Nanobody substitutions against Armadillo repeat-containing protein 8

A tryptophan lay at one edge of this site on Armadillo repeat-containing protein 8 from Alexandrium monilatum, beside a tyrosine and two leucines on a mostly helical, largely acidic surface. All structures and outcomes here were computed, and remain plausible but untested predictions.

Target sequence: MRSCEAGPRRSVAQAGGIAAVLGGMRAVPEDPVVQEAGCLALRNLSCSKENRKAADELNSDYEILQCMWMHAGSAALQETALDALLVLSLPPEQMAETSALELALHAAELHRVEGLHAKVCRLIMHLGKGGKPARAQLADLAAEDFLRRAERAFPESSQVRDAAESARRVLA

Starting nanobody: EVQLVESGGGLVQAGGSLGLSCSASGLTVENNAMGWYRQAPGKQREFVARIAQFDVTRYADTVKGRFTISRDNAKNTVYLQMNSLKPEDTAVYYCSSRQGVSNTYWGQGTLVTVSS

Both chains are numbered sequentially, without an antibody numbering scheme. Each mutant was made from, and compared with, the best design so far, called the parent.

1. Following Gln53Ser, Arg98Tyr and Val101Tyr, predicted affinity decreased relative to the starting parent. In the parent, Gln53 of CDR2 hydrogen-bonded to the backbone of target Ser99, while in CDR3 Arg98 formed a salt bridge with target Glu97 and Val101 lay against target Asp56 and Pro91. The mutant could not be placed reliably, and no single substitution could be blamed.

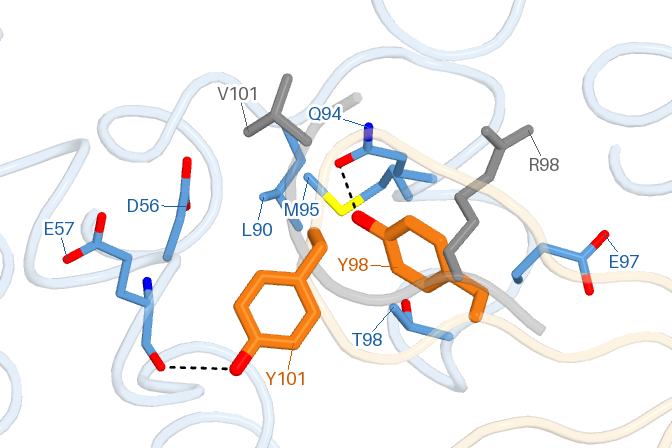
Arg98Tyr and Val101Tyr near target Asp56, Gln94 and Glu97, with old side chains gray, new ones orange and target residues blue. Dashes in these pictures mark polar contacts in a single prediction; a bond that most other predictions lack is treated as absent in the text.

2. For the complex, Arg50Gln in CDR2 was predicted to be affinity-neutral. Glutamine rested against target Glu97 as arginine had, suggesting that the charge was dispensable here. Binder Arg58 lost its salt bridge to target Asp140 but gained hydrogen bonds to the backbone of target Ala96, Glu97 and Thr98. The parent was kept.

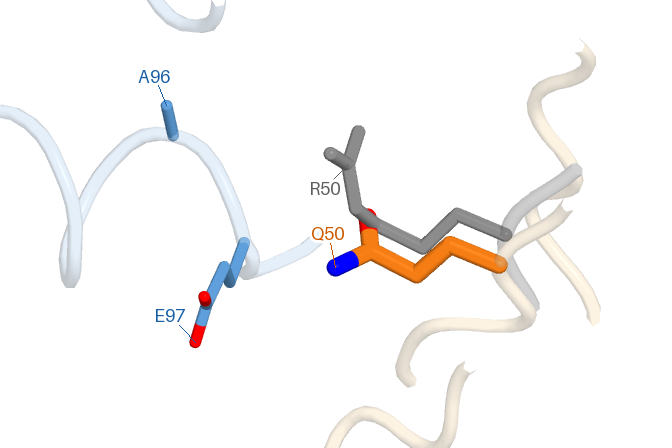
Arg50Gln beside target Ala96 and Glu97.

3. Arg98Val behaved as a weaker binder in the model. Arginine had leaned on target Gln94 and paired with target Glu97, and the mutant had no dependable pose. A short, uncharged valine probably offered neither the reach nor the charge for that pairing.

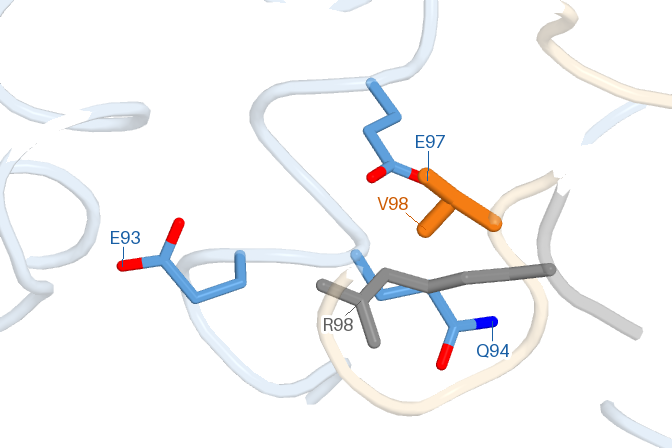
Arg98Val laid onto the parent's pose, near target Glu93, Gln94 and Glu97.

4. Put simply, Arg98Glu was expected to make the nanobody stick less tightly. Its placement was again uncertain. Glutamate would bring a negative charge toward target Glu93 and Glu97, but since valine also did worse, losing the arginine may have been enough without any repulsion.

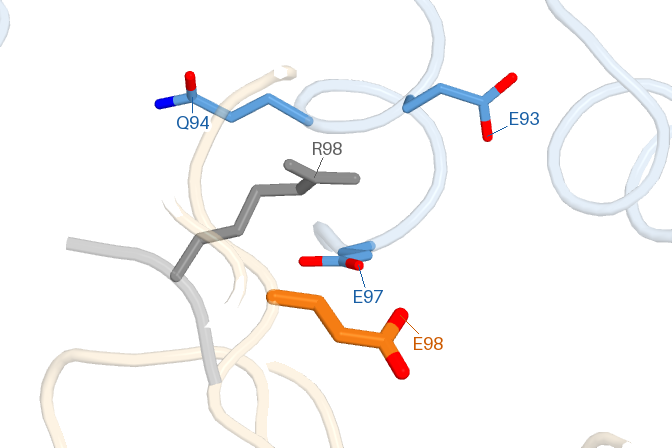
Arg98Glu superimposed on the parent's pose, near target Glu93, Gln94 and Glu97.

5. Following Arg58Lys in CDR2, computed affinity fell. Arginine had bridged target Glu102 and Asp140 and lain against Gln137, whereas the lysine mutant had no well-defined binding position. Lysine kept the charge, so this parent may have relied on the broader guanidinium group to span two carboxylates.

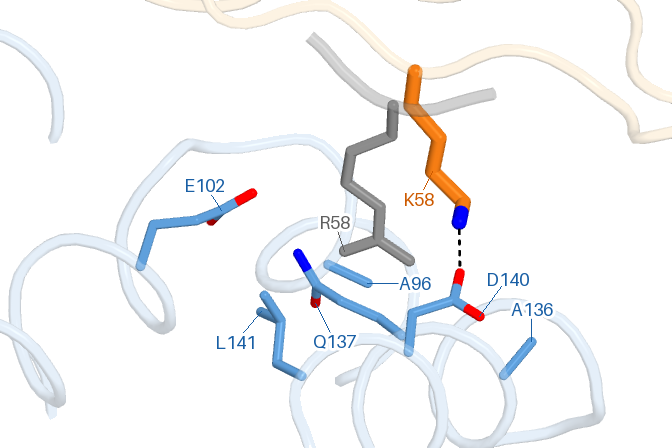
Arg58Lys near target Glu102, Gln137 and Asp140.

6. Together, Ala33Gly, Arg50Tyr and Val56Ile were predicted to reduce affinity. Ala33 of CDR1 and Arg50 had both touched target Glu97, and Val56 of CDR2 had met target Ser99 and Glu102. The mutant did not dock convincingly, leaving it unclear whether the lost methyl group, the new ring or the larger branched side chain was responsible.

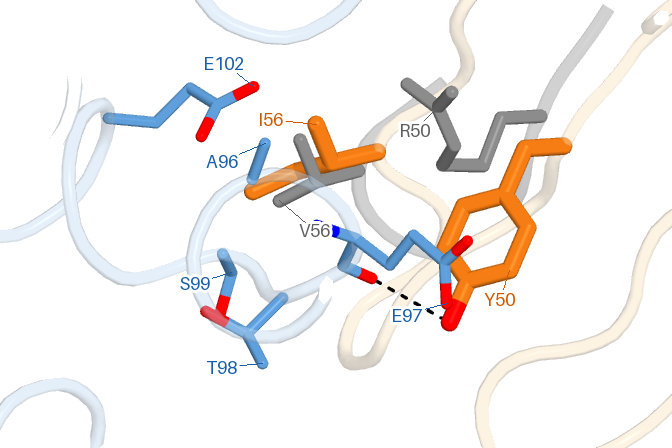
Val56Ile and Arg50Tyr near target Glu97, Ser99 and Glu102.

7. Ala52Pro was modelled as a poorer binder than the parent. The small alanine had fitted against target Thr98 and Ser99, and no trustworthy pose emerged with proline. Its ring restricts the backbone and removes an amide hydrogen, which may have distorted CDR2.

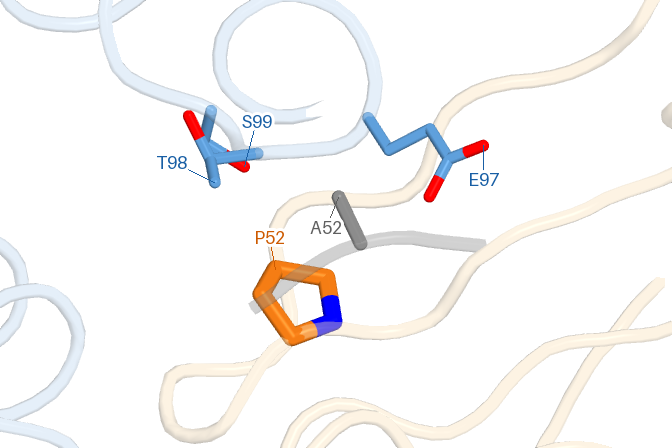
Ala52Pro beside target Glu97, Thr98 and Ser99.

8. Asn31Phe, Gln99Lys and Val101Gly were expected to make the nanobody stick much more tightly. In CDR1, Asn31 had only grazed target Tyr62, whereas phenylalanine packed against both Tyr62 and Asn59. Binder Glu30 and Asn32 also gained hydrogen bonds to target Tyr62 and Asn59, respectively. In CDR3, Gln99 had made no lasting contact, while lysine brushed target Asp56, Glu57 and Asn59. Gly101 gave up valine's contacts with target Asp56 and Pro91 for a backbone hydrogen bond to Gln94. Binder Arg58 lost its salt bridge to target Asp140, but binder Asp61 also ceased to sit near that like charge. Better seating of both loops may explain the gain, though the contributions were not separated. This mutant became the parent.

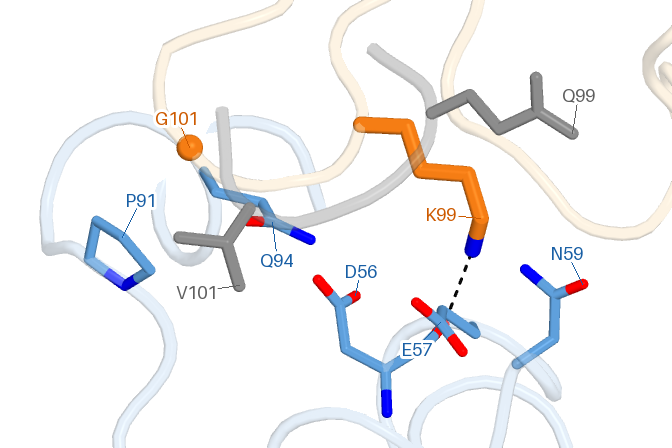
Val101Gly and Gln99Lys near target Asp56, Glu57, Asn59 and Gln94.

9. Following Phe31Trp, predicted affinity increased. Tryptophan retained the packing against target Asn59 and Tyr62 and also reached target Arg26. The larger ring system probably covered more surface, and indole is well suited to lying against arginine. A hydrogen bond from binder Gln53 to target Asp61 was lost, but Trp31 was carried forward.

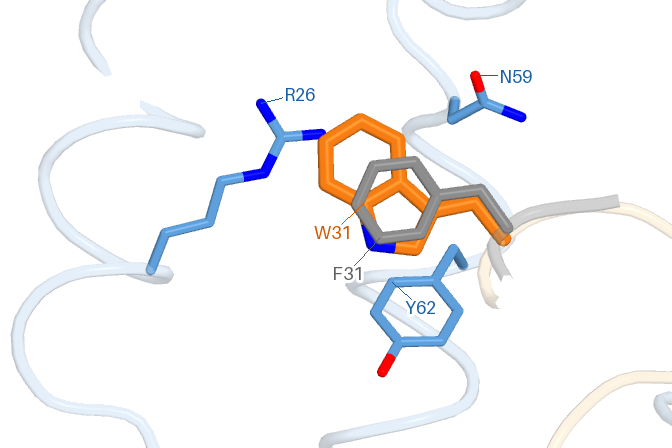
Phe31Trp beside target Arg26, Asn59 and Tyr62.

10. The combination of Ala33Pro, Arg50Gln and Gly100Tyr was predicted to be strongly affinity-reducing. Pro33 added target Thr98 to its contact with Glu97. Gln50 still touched target Glu97 but lacked the salt bridge that Arg50 made in this parent. In CDR3, Tyr100 pressed against target Asp56 and Glu57, where glycine had only skimmed Asp56 and Gln94, and binder Gly101 gained a backbone hydrogen bond to Asp56. The lost salt bridge or loop strain may have outweighed these additions, but the contacts did not settle the cause.

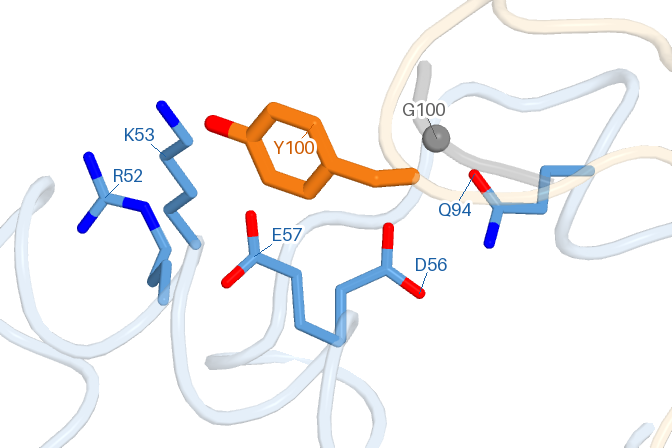
Gly100Tyr near target Asp56, Glu57 and Gln94.

11. The mutant carrying Ala33Leu, Gly100Tyr and Ser102Glu behaved as a much weaker binder in the model. It could not be positioned with confidence. Leucine added bulk where alanine had met target Glu97, tyrosine replaced a flexible glycine, and glutamate put a negative charge at a CDR3 position that had made no steady contact. Like the previous mutant, it enlarged both positions 33 and 100, so neither could be singled out.

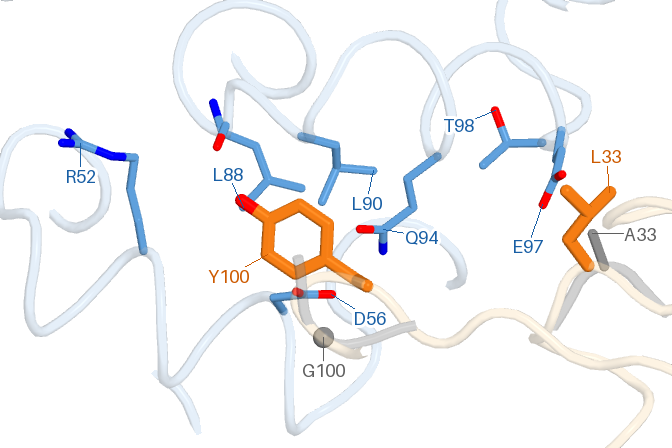
Gly100Tyr and Ala33Leu laid onto the parent's pose, near target Asp56, Gln94 and Glu97.

12. Trp31Asn, Ala52Gly and Arg58His were expected to loosen binding greatly. No reliable pose remained. The substitutions removed the ring against target Arg26, Asn59 and Tyr62, the methyl group against Thr98 and Ser99, and the long side chain against Gln137. Losing tryptophan plausibly contributed, given its advantage over phenylalanine, but was not tested alone.

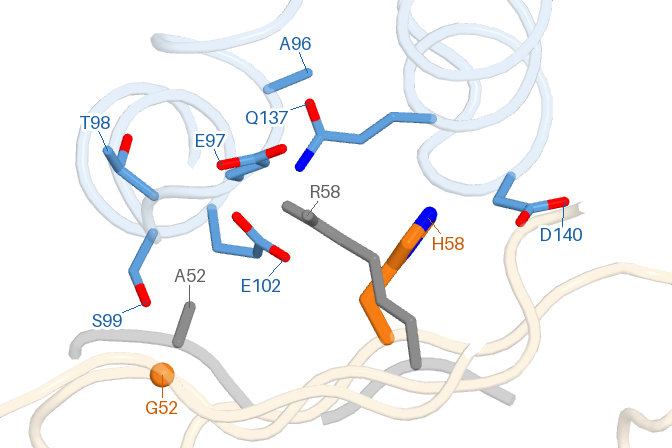
Arg58His and Ala52Gly near target Thr98, Ser99, Glu102 and Gln137.

13. Following Val56Phe, Arg58Gln and Gly100Pro, computed affinity was roughly maintained. Phe56 kept valine's contacts with target Ser99 and Glu102 and added Leu103, while Pro100 settled against target Asp56 and Glu57. Gln58 left target Gln137 and only grazed Asp140. Binder Arg50 lost its salt bridge to target Glu97, and binder Arg98 and Lys99 lost their packing against target Glu93 and Glu57, respectively. Gains and losses may have cancelled. Arg58, which made no salt bridge in this parent, was replaceable in this combination, but the parent was retained.

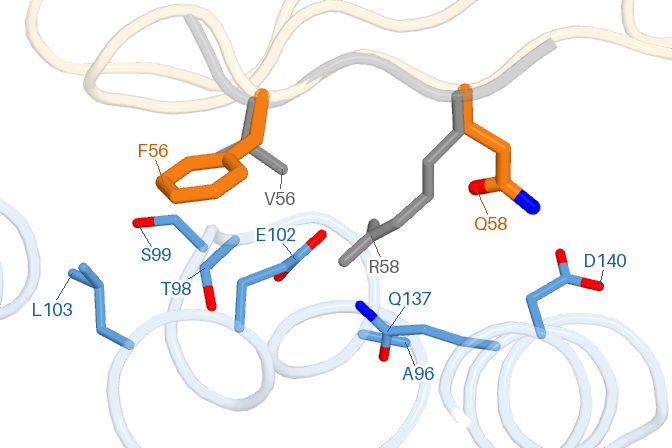
Val56Phe and Arg58Gln near target Ser99, Glu102, Leu103 and Asp140.

14. For the complex, Lys99Arg was predicted to be affinity-enhancing. Lysine had lain against target Glu57 and hydrogen-bonded to Asn59. Arginine instead packed against target Asp56, hydrogen-bonded to its backbone and formed salt bridges with both Asp56 and target Asp61. Since the charge was unchanged, the gain probably came from the guanidinium group's ability to engage several partners at once. This mutant became the parent.

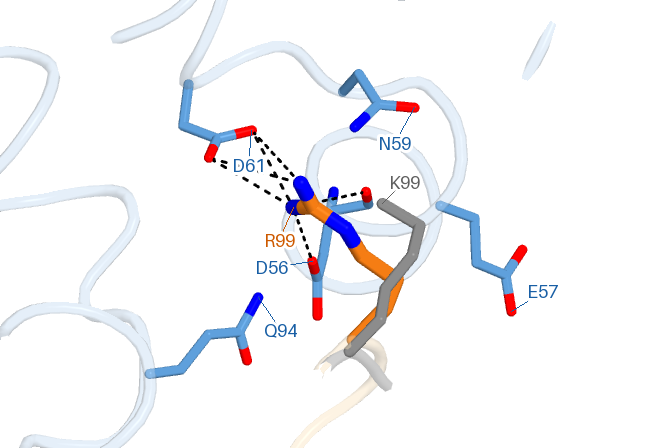
Lys99Arg near target Asp56, Glu57, Asn59 and Asp61.

15. The mutant with Ala52Asn, Val56Arg and Arg98His was modelled as a far poorer binder. Its position on the target was unresolved. Larger polar side chains replaced two compact ones beside target Ser99, and the shorter, mostly neutral histidine replaced an arginine that had lain along target Glu93, Gln94 and Glu97. Losing the salt bridge to Glu97 fitted the earlier results at position 98, although crowding in CDR2 could also have contributed.

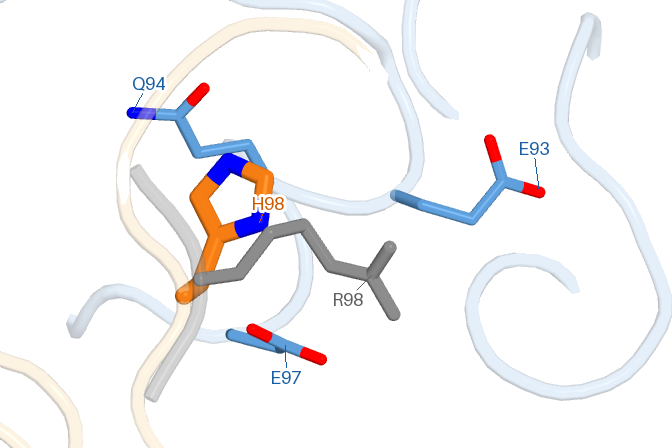
Arg98His superimposed on the parent's pose, near target Glu93, Gln94 and Glu97.

16. Put simply, Arg98Tyr alone was expected to make the nanobody stick much less tightly. Tyrosine preserved the packing against target Glu93, Gln94 and Glu97 but could not form the salt bridge. Binder Arg99 also lost its packing and backbone hydrogen bond with target Asp56, and binder Gly101 its bond to Gln94. New links from binder Arg50 to the target's Ala96 backbone and Glu102 did not compensate. Arginine's charge thus seemed to help anchor CDR3 in a way that packing alone could not.

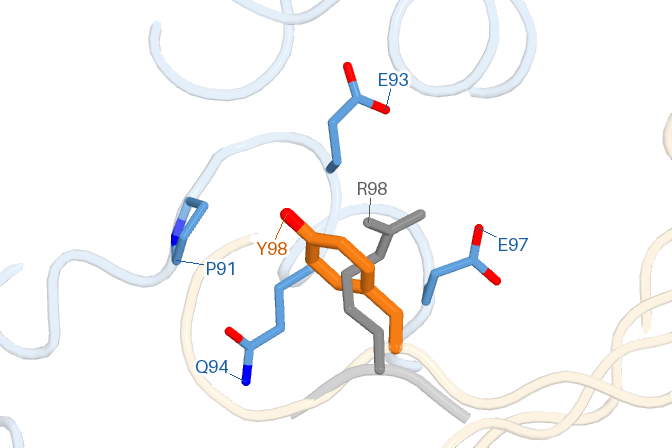
Arg98Tyr beside target Pro91, Glu93, Gln94 and Glu97.

17. Following Phe54Glu in CDR2, predicted affinity dropped sharply. Phenylalanine had nestled among target Tyr62, Leu65, Gln66, Trp69 and Leu103, and the mutant found no convincing pose. This largely hydrophobic patch probably gave a carboxylate little in return for shedding its water.

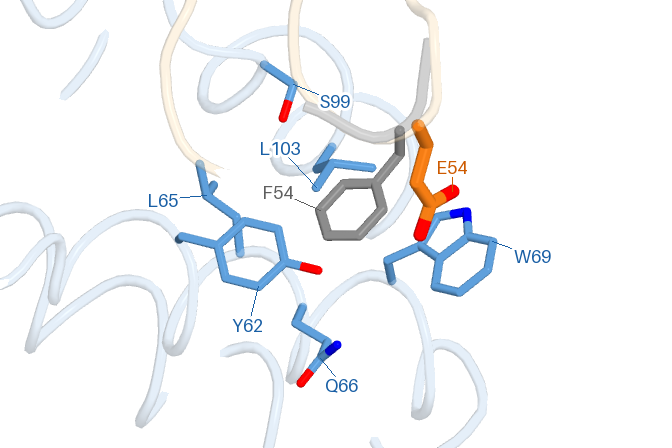
Phe54Glu laid onto the parent's pose, near target Tyr62, Leu65, Gln66, Trp69 and Leu103.

The best design was mutant 14, which differed from the start by Asn31Trp, Gln99Arg and Val101Gly. It was predicted to bind far better than the starting nanobody, with a confidently modelled interface.

Final nanobody: EVQLVESGGGLVQAGGSLGLSCSASGLTVEWNAMGWYRQAPGKQREFVARIAQFDVTRYADTVKGRFTISRDNAKNTVYLQMNSLKPEDTAVYYCSSRRGGSNTYWGQGTLVTVSS

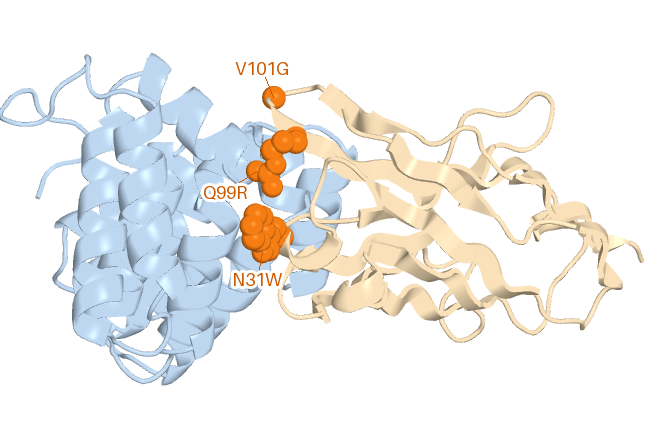
The whole final complex, with the target pale blue, the binder pale orange and side chains that differ from the start shown as orange spheres.

Overall, the predictions favored two aromatic anchors and two arginines on the binder. Phe54 covered the hydrophobic patch around target Trp69, and Trp31 lay against target Arg26, Asn59 and Tyr62, flanked by hydrogen bonds from Glu30 and Asn32. Arg98 paired with target Glu97, and Arg99 with target Asp56 and Asp61. The best design also kept small alanines at binder positions 33 and 52 and glycines at 100 and 101, whose backbones bonded to target Asp56 and Gln94, though most evidence for these came from combined substitutions. Binder positions 50, 56 and 58 tolerated some changes, depending on the parent and the accompanying substitutions. The predictions argued against replacing Arg98, putting an acid at 54 or proline at 52, enlarging 33 and 100 together, and assuming that lysine could stand in for an arginine spanning two carboxylates.